# Minibinder edits against a Leptospiraceae response regulator

The target is a response regulator transcription factor from a Leptospiraceae bacterium.

Target sequence: MSLSMPDANPKRILFADDHPLVLSGLKSAIMQTADLEWLGAVHTCVALKSRLQKEPVPDLALIDIWLADGIVFTVLHDLFRQNLLPAFAILTGSRDWSHLNQAQQAGAKGYILKEEKPEAIVDSIRRILKGELVFPAGTGSQSEQETLSPDLVKAYHSLSKREKQLLLYIARGYLNREIGEYLNISIRTVENHRARIAEKLGARSPVQLTTMAIQLRDLLENDS

Starting binder: MSLRELQERFLKEFREAVKDIPEAFPLYFALKRRLERARTEEEARRIYERALRELEAVLRERRQ

Here is the predicted structure of the unmutated complex.
């Protein structure tokens, strides 16, 4: 009987943040647990990228939007491209919808406010490690709508029946000419509808409008 | 091939297809969540085929 089996290996948590008091409180809370291991902290986007290329790989990274050398999203995209992006959540003071949306687009497992108590943040980490998504109120359920930003869903509900119908054809990949034929309207009218829908959804390009339409496809098909 | 191996292959292939298209990253994460819920190889293949058609629509917009 030489096999030694630990009951469970602690989950390794890495932090990317440049706020010493937040990190000190979280380190203290994690060091008192049996199930989590403080893997360390980095304070810059450059250091985050360098650290995630090295072992041991974190089981979860908690990452602030603003690090000492800038906004983190470019580094997260670079890590995704290189297949080096671990499971991560945003831990930040920002309540900005665009930051929440960018976090979801980058694949974040949660969006946690730094103002929460260290114990609450540890509880959120545990929920994420169990497979739960942890986002501000109205998110984090298990429905398909859980993967959409709340503001995108709200903008969707502001669309008219005609706008939703056109957006569904966009999600299905039809060309403007084809949409015009199906809806019995001119290509110019299709373009005008697309512009109005893009403004309502906040799409900054035709590519982004198509991606948003695809994200909304299941809602669109249920309304049709 | 096991269901898990098929899912991992699909995710690897799709990541390679979208890695330079940030606007398409949401399609990858949606695919990942849908594949995790798939219970059969047939269901996983239907999910992946849909994701490929949606990606093709995004790629057409980029060419314009």
């Amino acid at each position: 009987m030489s096999l030694s089996m630990p009951d469970a290996n602690p989950k390794r948590i890495l932090f990317a943040d440049d706020h010493p008091l937040v990190l000190s409180g979280l380190k203290s809370a994690i060091m008192q647990t049996a199930d989590l291991e403080w893997l360390g902290a980095v304070h810059t986007c450059v250091a985050l990228k360098s650290r995630l290329q090295k072992e041991p790989v974190p089981d979860l990274a908690l990452i602030d939007i603003w690090l000492a050398d800038g906004i983190v999203f470019t580094v997260l995209h670079d890590l995704f491209r290189q297949n080096l992006l671990p499971a991560f959540a945003i831990l930040t003071g920002s309540r900005d919808w665009s930051h929440l949306n960018q976090a979801q687009q980058a694949g974040a497992k949660g969006y946690i406010l730094k103002e929460e108590k260290p114990e609450a943040i540890v509880d959120s980490i545990r929920r994420i490690l169990k497979g739960e998504l942890v986002f501000p109120a109205g998110t984090g359920s298990q429905s398909e709508q859980e993967t959409l930003s709340p503001d995108l869903v709200k903008a969707y509900h502001s669309l008219s029946k005609r706008e939703k119908q056109l957006l569904l054809y966009i999600a299905r990949g039809y060309l403007n000419r084809e949409i015009g034929e199906y809806l019995n309207i001119s290509i110019r009218t299709v373009e005008n509808h697309r512009a109005r829908i893009a403004e309502k959804l906040g799409a900054r390009s035709p590519v982004q409008l198509t991606t948003m339409a695809i994200q909304l496809r299941d809602l669109l098909e249920n309304d049709s | 091939m096991s269901l898990r191996e098929l899912q991992e292959r699909f995710l690897k292939e799709f990541r390679e297809a979208v890695k330079d298209i940030p606007e398409a990253f949401p399609l990858y994460f949606a695919l990942k969540r849908r594949l995790e819920r798939a219970r059969t190889e047939e269901e996983a293949r239907r999910i992946y085929e849909r994701a490929l058609r949606e990606l093709e629509a995004v790629l057409r917009e980029r060419r314009q």

All structures and outcomes here come from computed predictions, not from measurements.

## 1. F25P

Phe25 sits in helix 2 of the starting binder, which has no reliable placement on the target. Predicted affinity following F25P turns out lower. The mutant also lacks a reliable placement, though proline may disturb the helix.

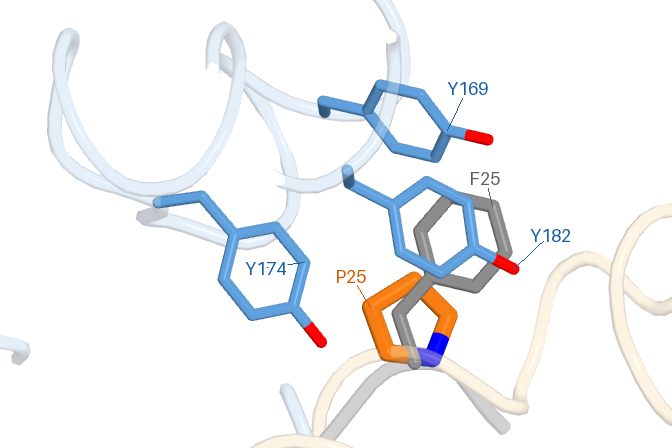
F25P near target Tyr169, Tyr174 and Tyr182, with old side chain gray, new orange and target residues blue. Dashes in these pictures mark polar contacts in a single prediction; the text counts only contacts that most of the models share.

## 2. E54W

Binder Glu54, in helix 3, likewise has no assignable contacts. The computed binding call for E54W is essentially no change. Placement stays uncertain, and the starting design remains the running best.

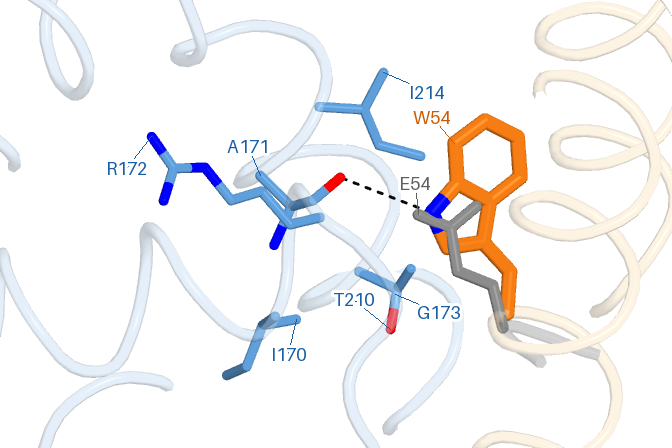
E54W near target Ala171, Arg172 and Ile214.

## 3. E23D and F29Y

Binder Glu23 and Phe29 lie in helix 2, with no known partners. Modeling suggests that the binder gains greatly in affinity, and this mutant becomes the running best.

A defined interface appears. Asp23 hydrogen-bonds to target Ser205, makes a backbone hydrogen bond with Thr211, and touches Val207 and Gln208. Tyr29 rests against target Phe80, Ala106 and Gly107. The shorter acid may suit this close approach, but neither edit is isolated.

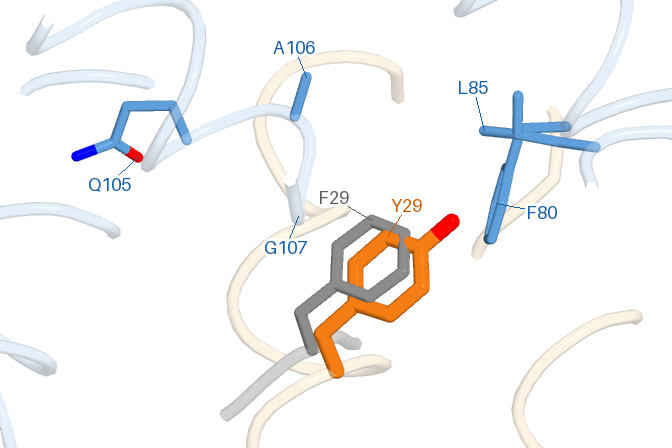
F29Y beside target Phe80, Ala106 and Gly107.

## 4. A57I

Binder Ala57, in helix 3, only grazes target Ala171, Gly173, Thr210 and Ile214. With A57I in place, the binder is predicted to bind better, and the edit joins the running best. Ile57 sits against target Gly173 and Ile214, probably filling space that alanine leaves empty. The gain comes although binder Gln64 loses a hydrogen bond to target Asn176.

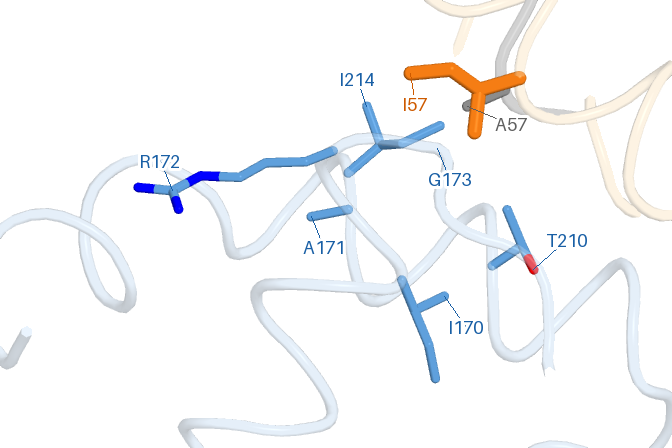
A57I among target Ala171, Gly173, Thr210 and Ile214.

## 5. R37Y

Binder Arg37, in helix 2, hydrogen-bonds to the backbone of target Gln142, Ser143 and Glu144, and leans on Glu144. Predicted affinity following R37Y turns out far lower. Tyr37 bonds only to target Gln142, probably because one hydroxyl cannot replace arginine's several donors and positive charge.

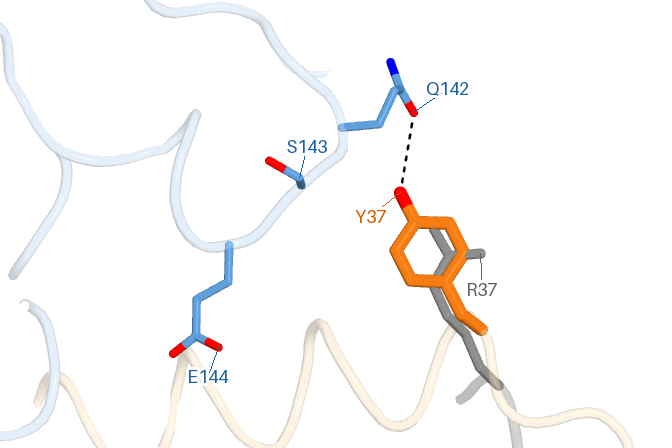
R37Y beside target Gln142, Ser143 and Glu144.

## 6. F25P and P26V

In binder helix 2, Phe25 touches target His77 and Phe80, while Pro26 touches Gln105, Thr211 and Gln215. The computed binding call is a large loss. Pro25 keeps both partners and adds target Ala106, but Val26 retains only Gln215. Binder Asp23 also loses target Val207 and its backbone bond to Thr211. Moving the proline may reshape the start of the helix.

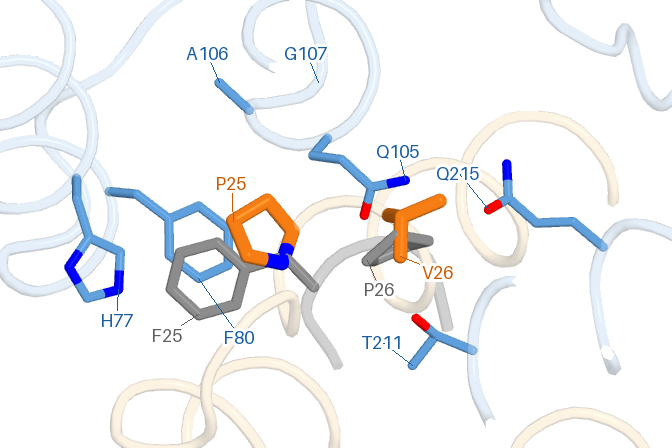
F25P and P26V near target His77, Phe80, Gln105 and Gln215.

## 7. L27F and R37Q

Binder Leu27, in helix 2, contacts target Thr211 and Ile214, while Arg37 bonds to the target backbone from Gln142 to Glu144. Modeling suggests that the binder loses greatly in affinity. It can no longer be placed reliably. Crowding by phenylalanine or removal of arginine's charge could be responsible.

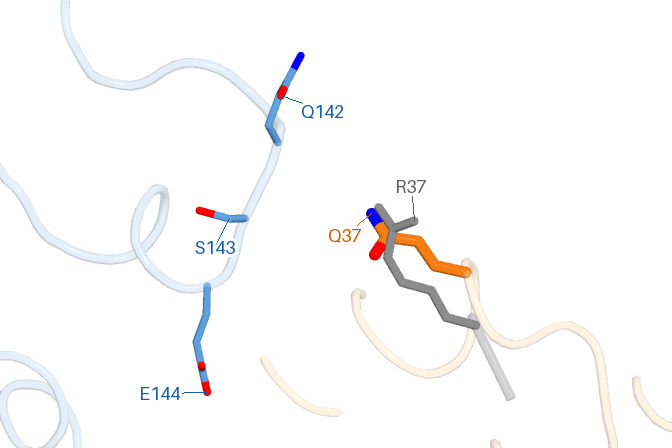
R37Q near target Gln142, Ser143 and Glu144.

## 8. R37H and I57G

These edits replace binder Arg37, which bonds to the target backbone around Ser143, and Ile57, which touches target Gly173 and Ile214. With both in place, the binder is predicted to bind far worse. Its placement becomes uncertain. Histidine lacks arginine's reach, and glycine removes a nonpolar contact and may loosen helix 3, so either could contribute.

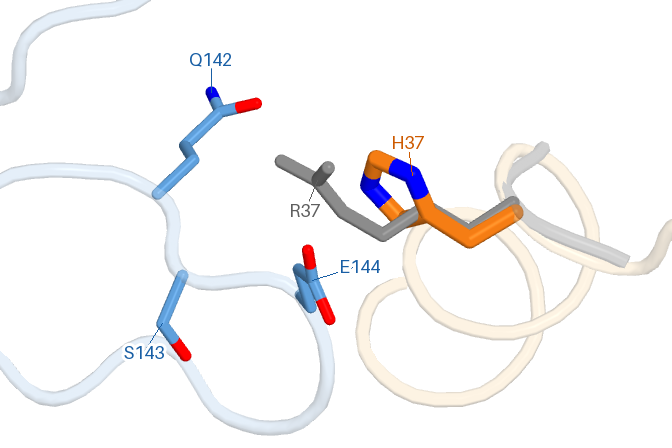
R37H laid onto the earlier pose, near target Gln142, Ser143 and Glu144.

## 9. F25T and I57W

Binder Phe25 lies against target His77 and Phe80, and Ile57 against Gly173 and Ile214. Predicted affinity following these edits turns out far lower. The binder shifts, and Thr25 only brushes the target. Trp57 reaches target Arg172 and Gly173 but misses Ile214, while binder Tyr29 loses a hydrogen bond to the target Ala106 backbone. Tryptophan may be too bulky, though its effect is not isolated.

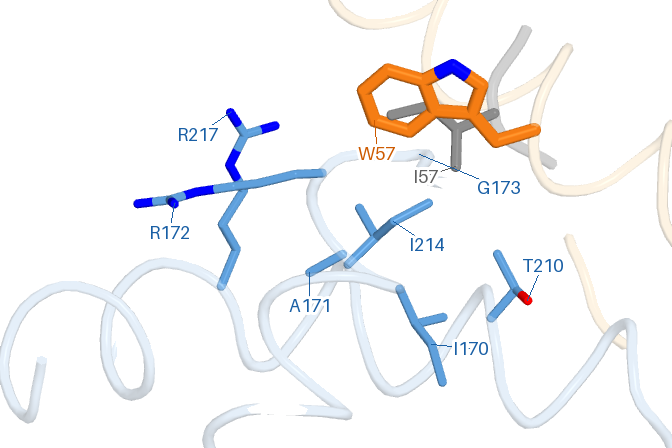
I57W near target Arg172, Gly173 and Ile214.

## 10. K19E and D20F

Binder Lys19, in helix 1, touches target Arg81, and Asp20, in the following loop, forms a salt bridge with it. The computed binding call is a large loss. Neither new residue holds a contact, and the binder shifts, separating its Arg15 from target Asn83 and its Val18 from Phe80. The broken salt bridge is a plausible, unseparated cause.

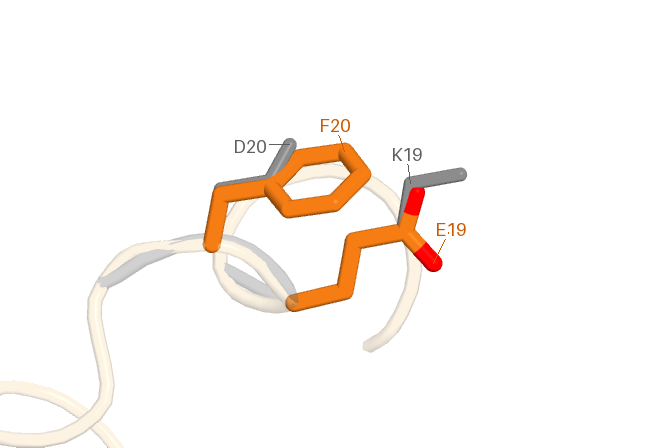
K19E and D20F, with no target residue close enough to draw.

## 11. Y28W

Binder Tyr28, in helix 2, rests on target Phe80. Modeling suggests that, upon Y28W, the binder loses affinity. Trp28 still meets target Phe80, and binder Arg15 gains a hydrogen bond to that residue's backbone, so the contacts do not explain the loss.

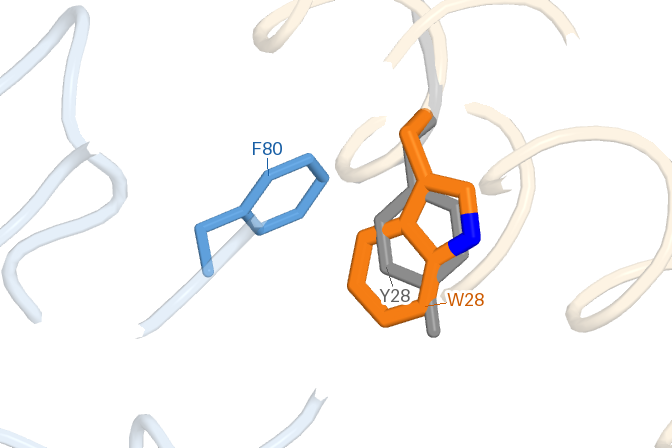
Y28W beside target Phe80.

## 12. K19S and E54D

Binder Lys19 touches target Arg81, and Glu54 touches target Ile214. With both edits in place, the binder is predicted to bind better, and they enter the running best.

Both contacts persist, and Asp54 adds a salt bridge to target Arg217. Binder Ile57 now reaches target Arg172, while Pro26 loses Gln215, Tyr29 loses Phe80, and Arg50 approaches the like-charged Arg217. The new bridge may help, as may removing a positive charge beside target Arg81.

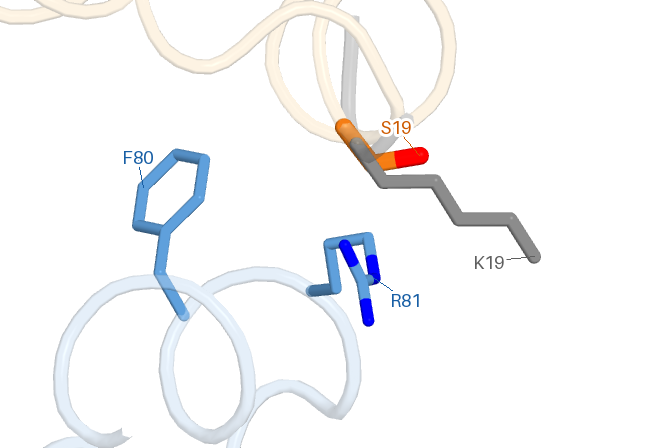
K19S beside target Phe80 and Arg81.

## 13. F25M and Y29F

Binder Phe25 contacts target His77 and Phe80. Binder Tyr29 touches target Ala106 and Gly107 and hydrogen-bonds to the Ala106 backbone. Predicted affinity following these edits turns out about unchanged, and neither is kept. Both new residues lack steady contacts, and binder helix 1 loses touch with target Phe80 and Arg81. Binder Pro26 regains target Gln215, which hardly explains the tolerance.

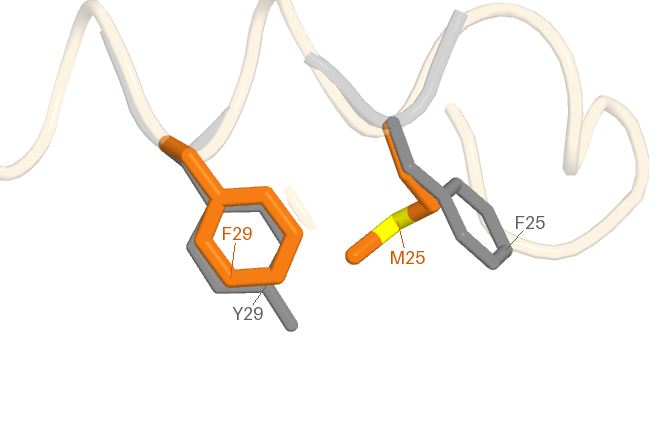
F25M and Y29F, with no target residue close enough to draw.

## 14. R15Q and F25M

Binder Arg15, in helix 1, touches target Phe80 and Asn83 and hydrogen-bonds to the latter, while Phe25 meets His77 and Phe80. The computed binding call is essentially no change, leaving the running best in place. Neither Gln15 nor Met25 keeps a steady partner, and binder Val18, Ser19 and Pro22 also lose contacts. This patch may contribute less than its extent implies.

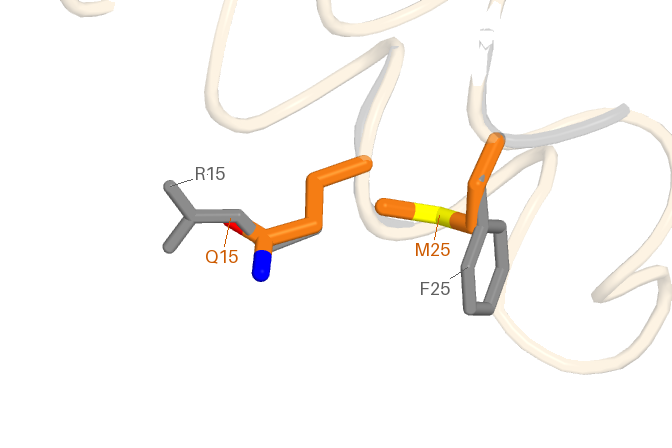
R15Q and F25M, with no target residue close enough to draw.

## 15. Y29F

Here only binder Tyr29 changes, the residue that touches target Gly107 and hydrogen-bonds to Ala106. Modeling suggests that the binder roughly retains its affinity, and the edit is not kept. Phe29 lacks the hydrogen bond but touches target Phe80, Ala106 and Gly107. The hydroxyl seems dispensable, hinting that E23D mattered more in mutant 3, although the background differs.

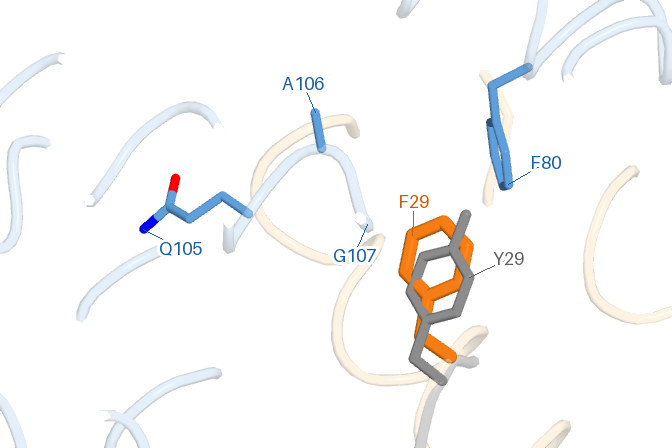
Y29F beside target Phe80, Ala106 and Gly107.

## 16. F25M

Binder Phe25, which contacts target His77 and Phe80, is the only residue replaced. With F25M in place, the binder is predicted to bind about the same, and the running best stands. The binder shifts, Met25 holds no steady contact, and helix 1 again leaves target Phe80 and Arg81. Since the mutants with proline or threonine here fare worse, suiting the helix may matter more than the ring.

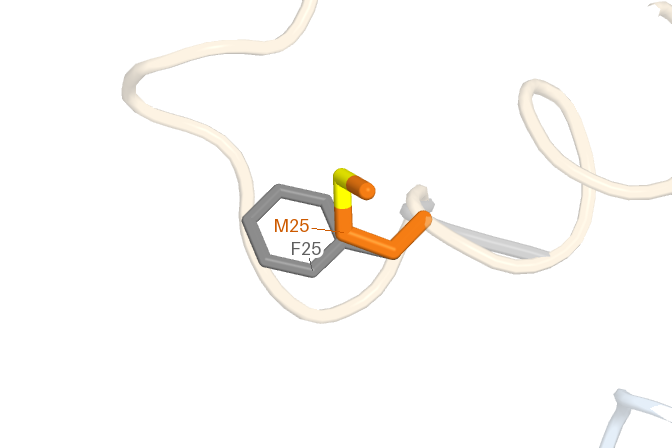
F25M, with no target residue close enough to draw.

## 17. E61N and Q64N

Binder Glu61, in helix 3, forms a salt bridge with target Arg194, hydrogen-bonds to Thr210, and touches Pro206 and Val207. The binder's terminal Gln64 contacts target Leu175 and Asn176, bonding to the latter's backbone. Predicted affinity following these edits turns out far lower. Asn61 touches only target Thr210, and Asn64 makes only glancing contacts. Lost reach and charge probably matter, in unknown shares.

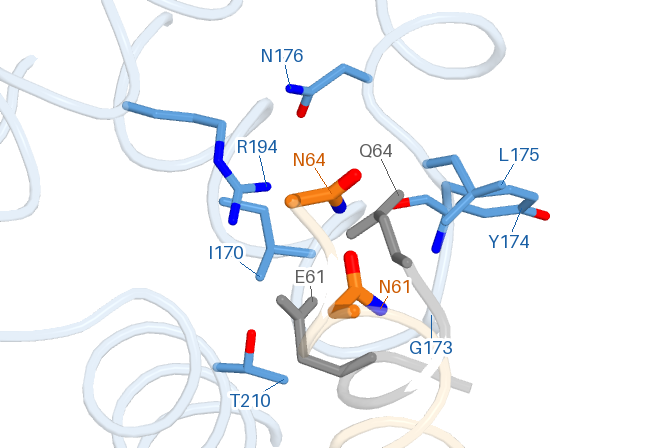
E61N and Q64N near target Leu175, Asn176, Arg194 and Thr210.

## What the predictions favor

The overall best is mutant 12, carrying K19S, E23D, F29Y, E54D and A57I, and is predicted to bind far better than the start.

Final binder: MSLRELQERFLKEFREAVSDIPDAFPLYYALKRRLERARTEEEARRIYERALRDLEIVLRERRQ

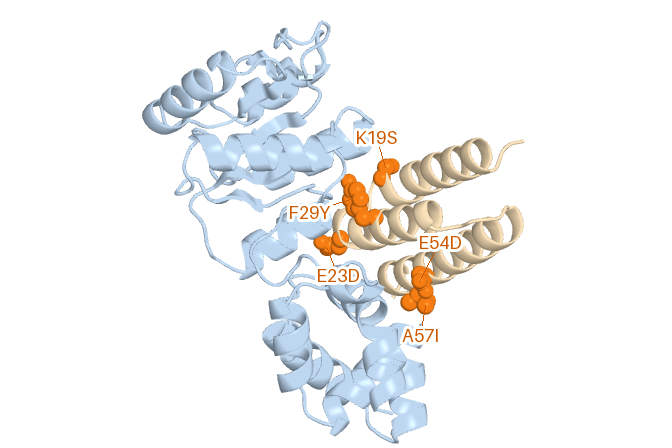
The final complex, with target pale blue, binder pale orange and changed side chains as orange spheres.

The clearest preferences, from single edits, are binder Arg37, which ends in a salt bridge with target Glu144, and a medium-sized nonpolar Ile57 against target Gly173 and Ile214. Paired edits support acids at binder positions 23, 54 and 61, facing target Ser205, Arg217 and Arg194, respectively. They also favor retaining binder Asp20, Pro26, Leu27 and Gln64.

Around target Phe80 and Ala106, the predictions accept tyrosine or phenylalanine at binder position 29 and phenylalanine or methionine at 25, but prefer tyrosine to tryptophan at 28. They disfavor proline at 25, replacing Arg37 and, less certainly, glycine or tryptophan at 57 or shortening Glu61 and Gln64 together.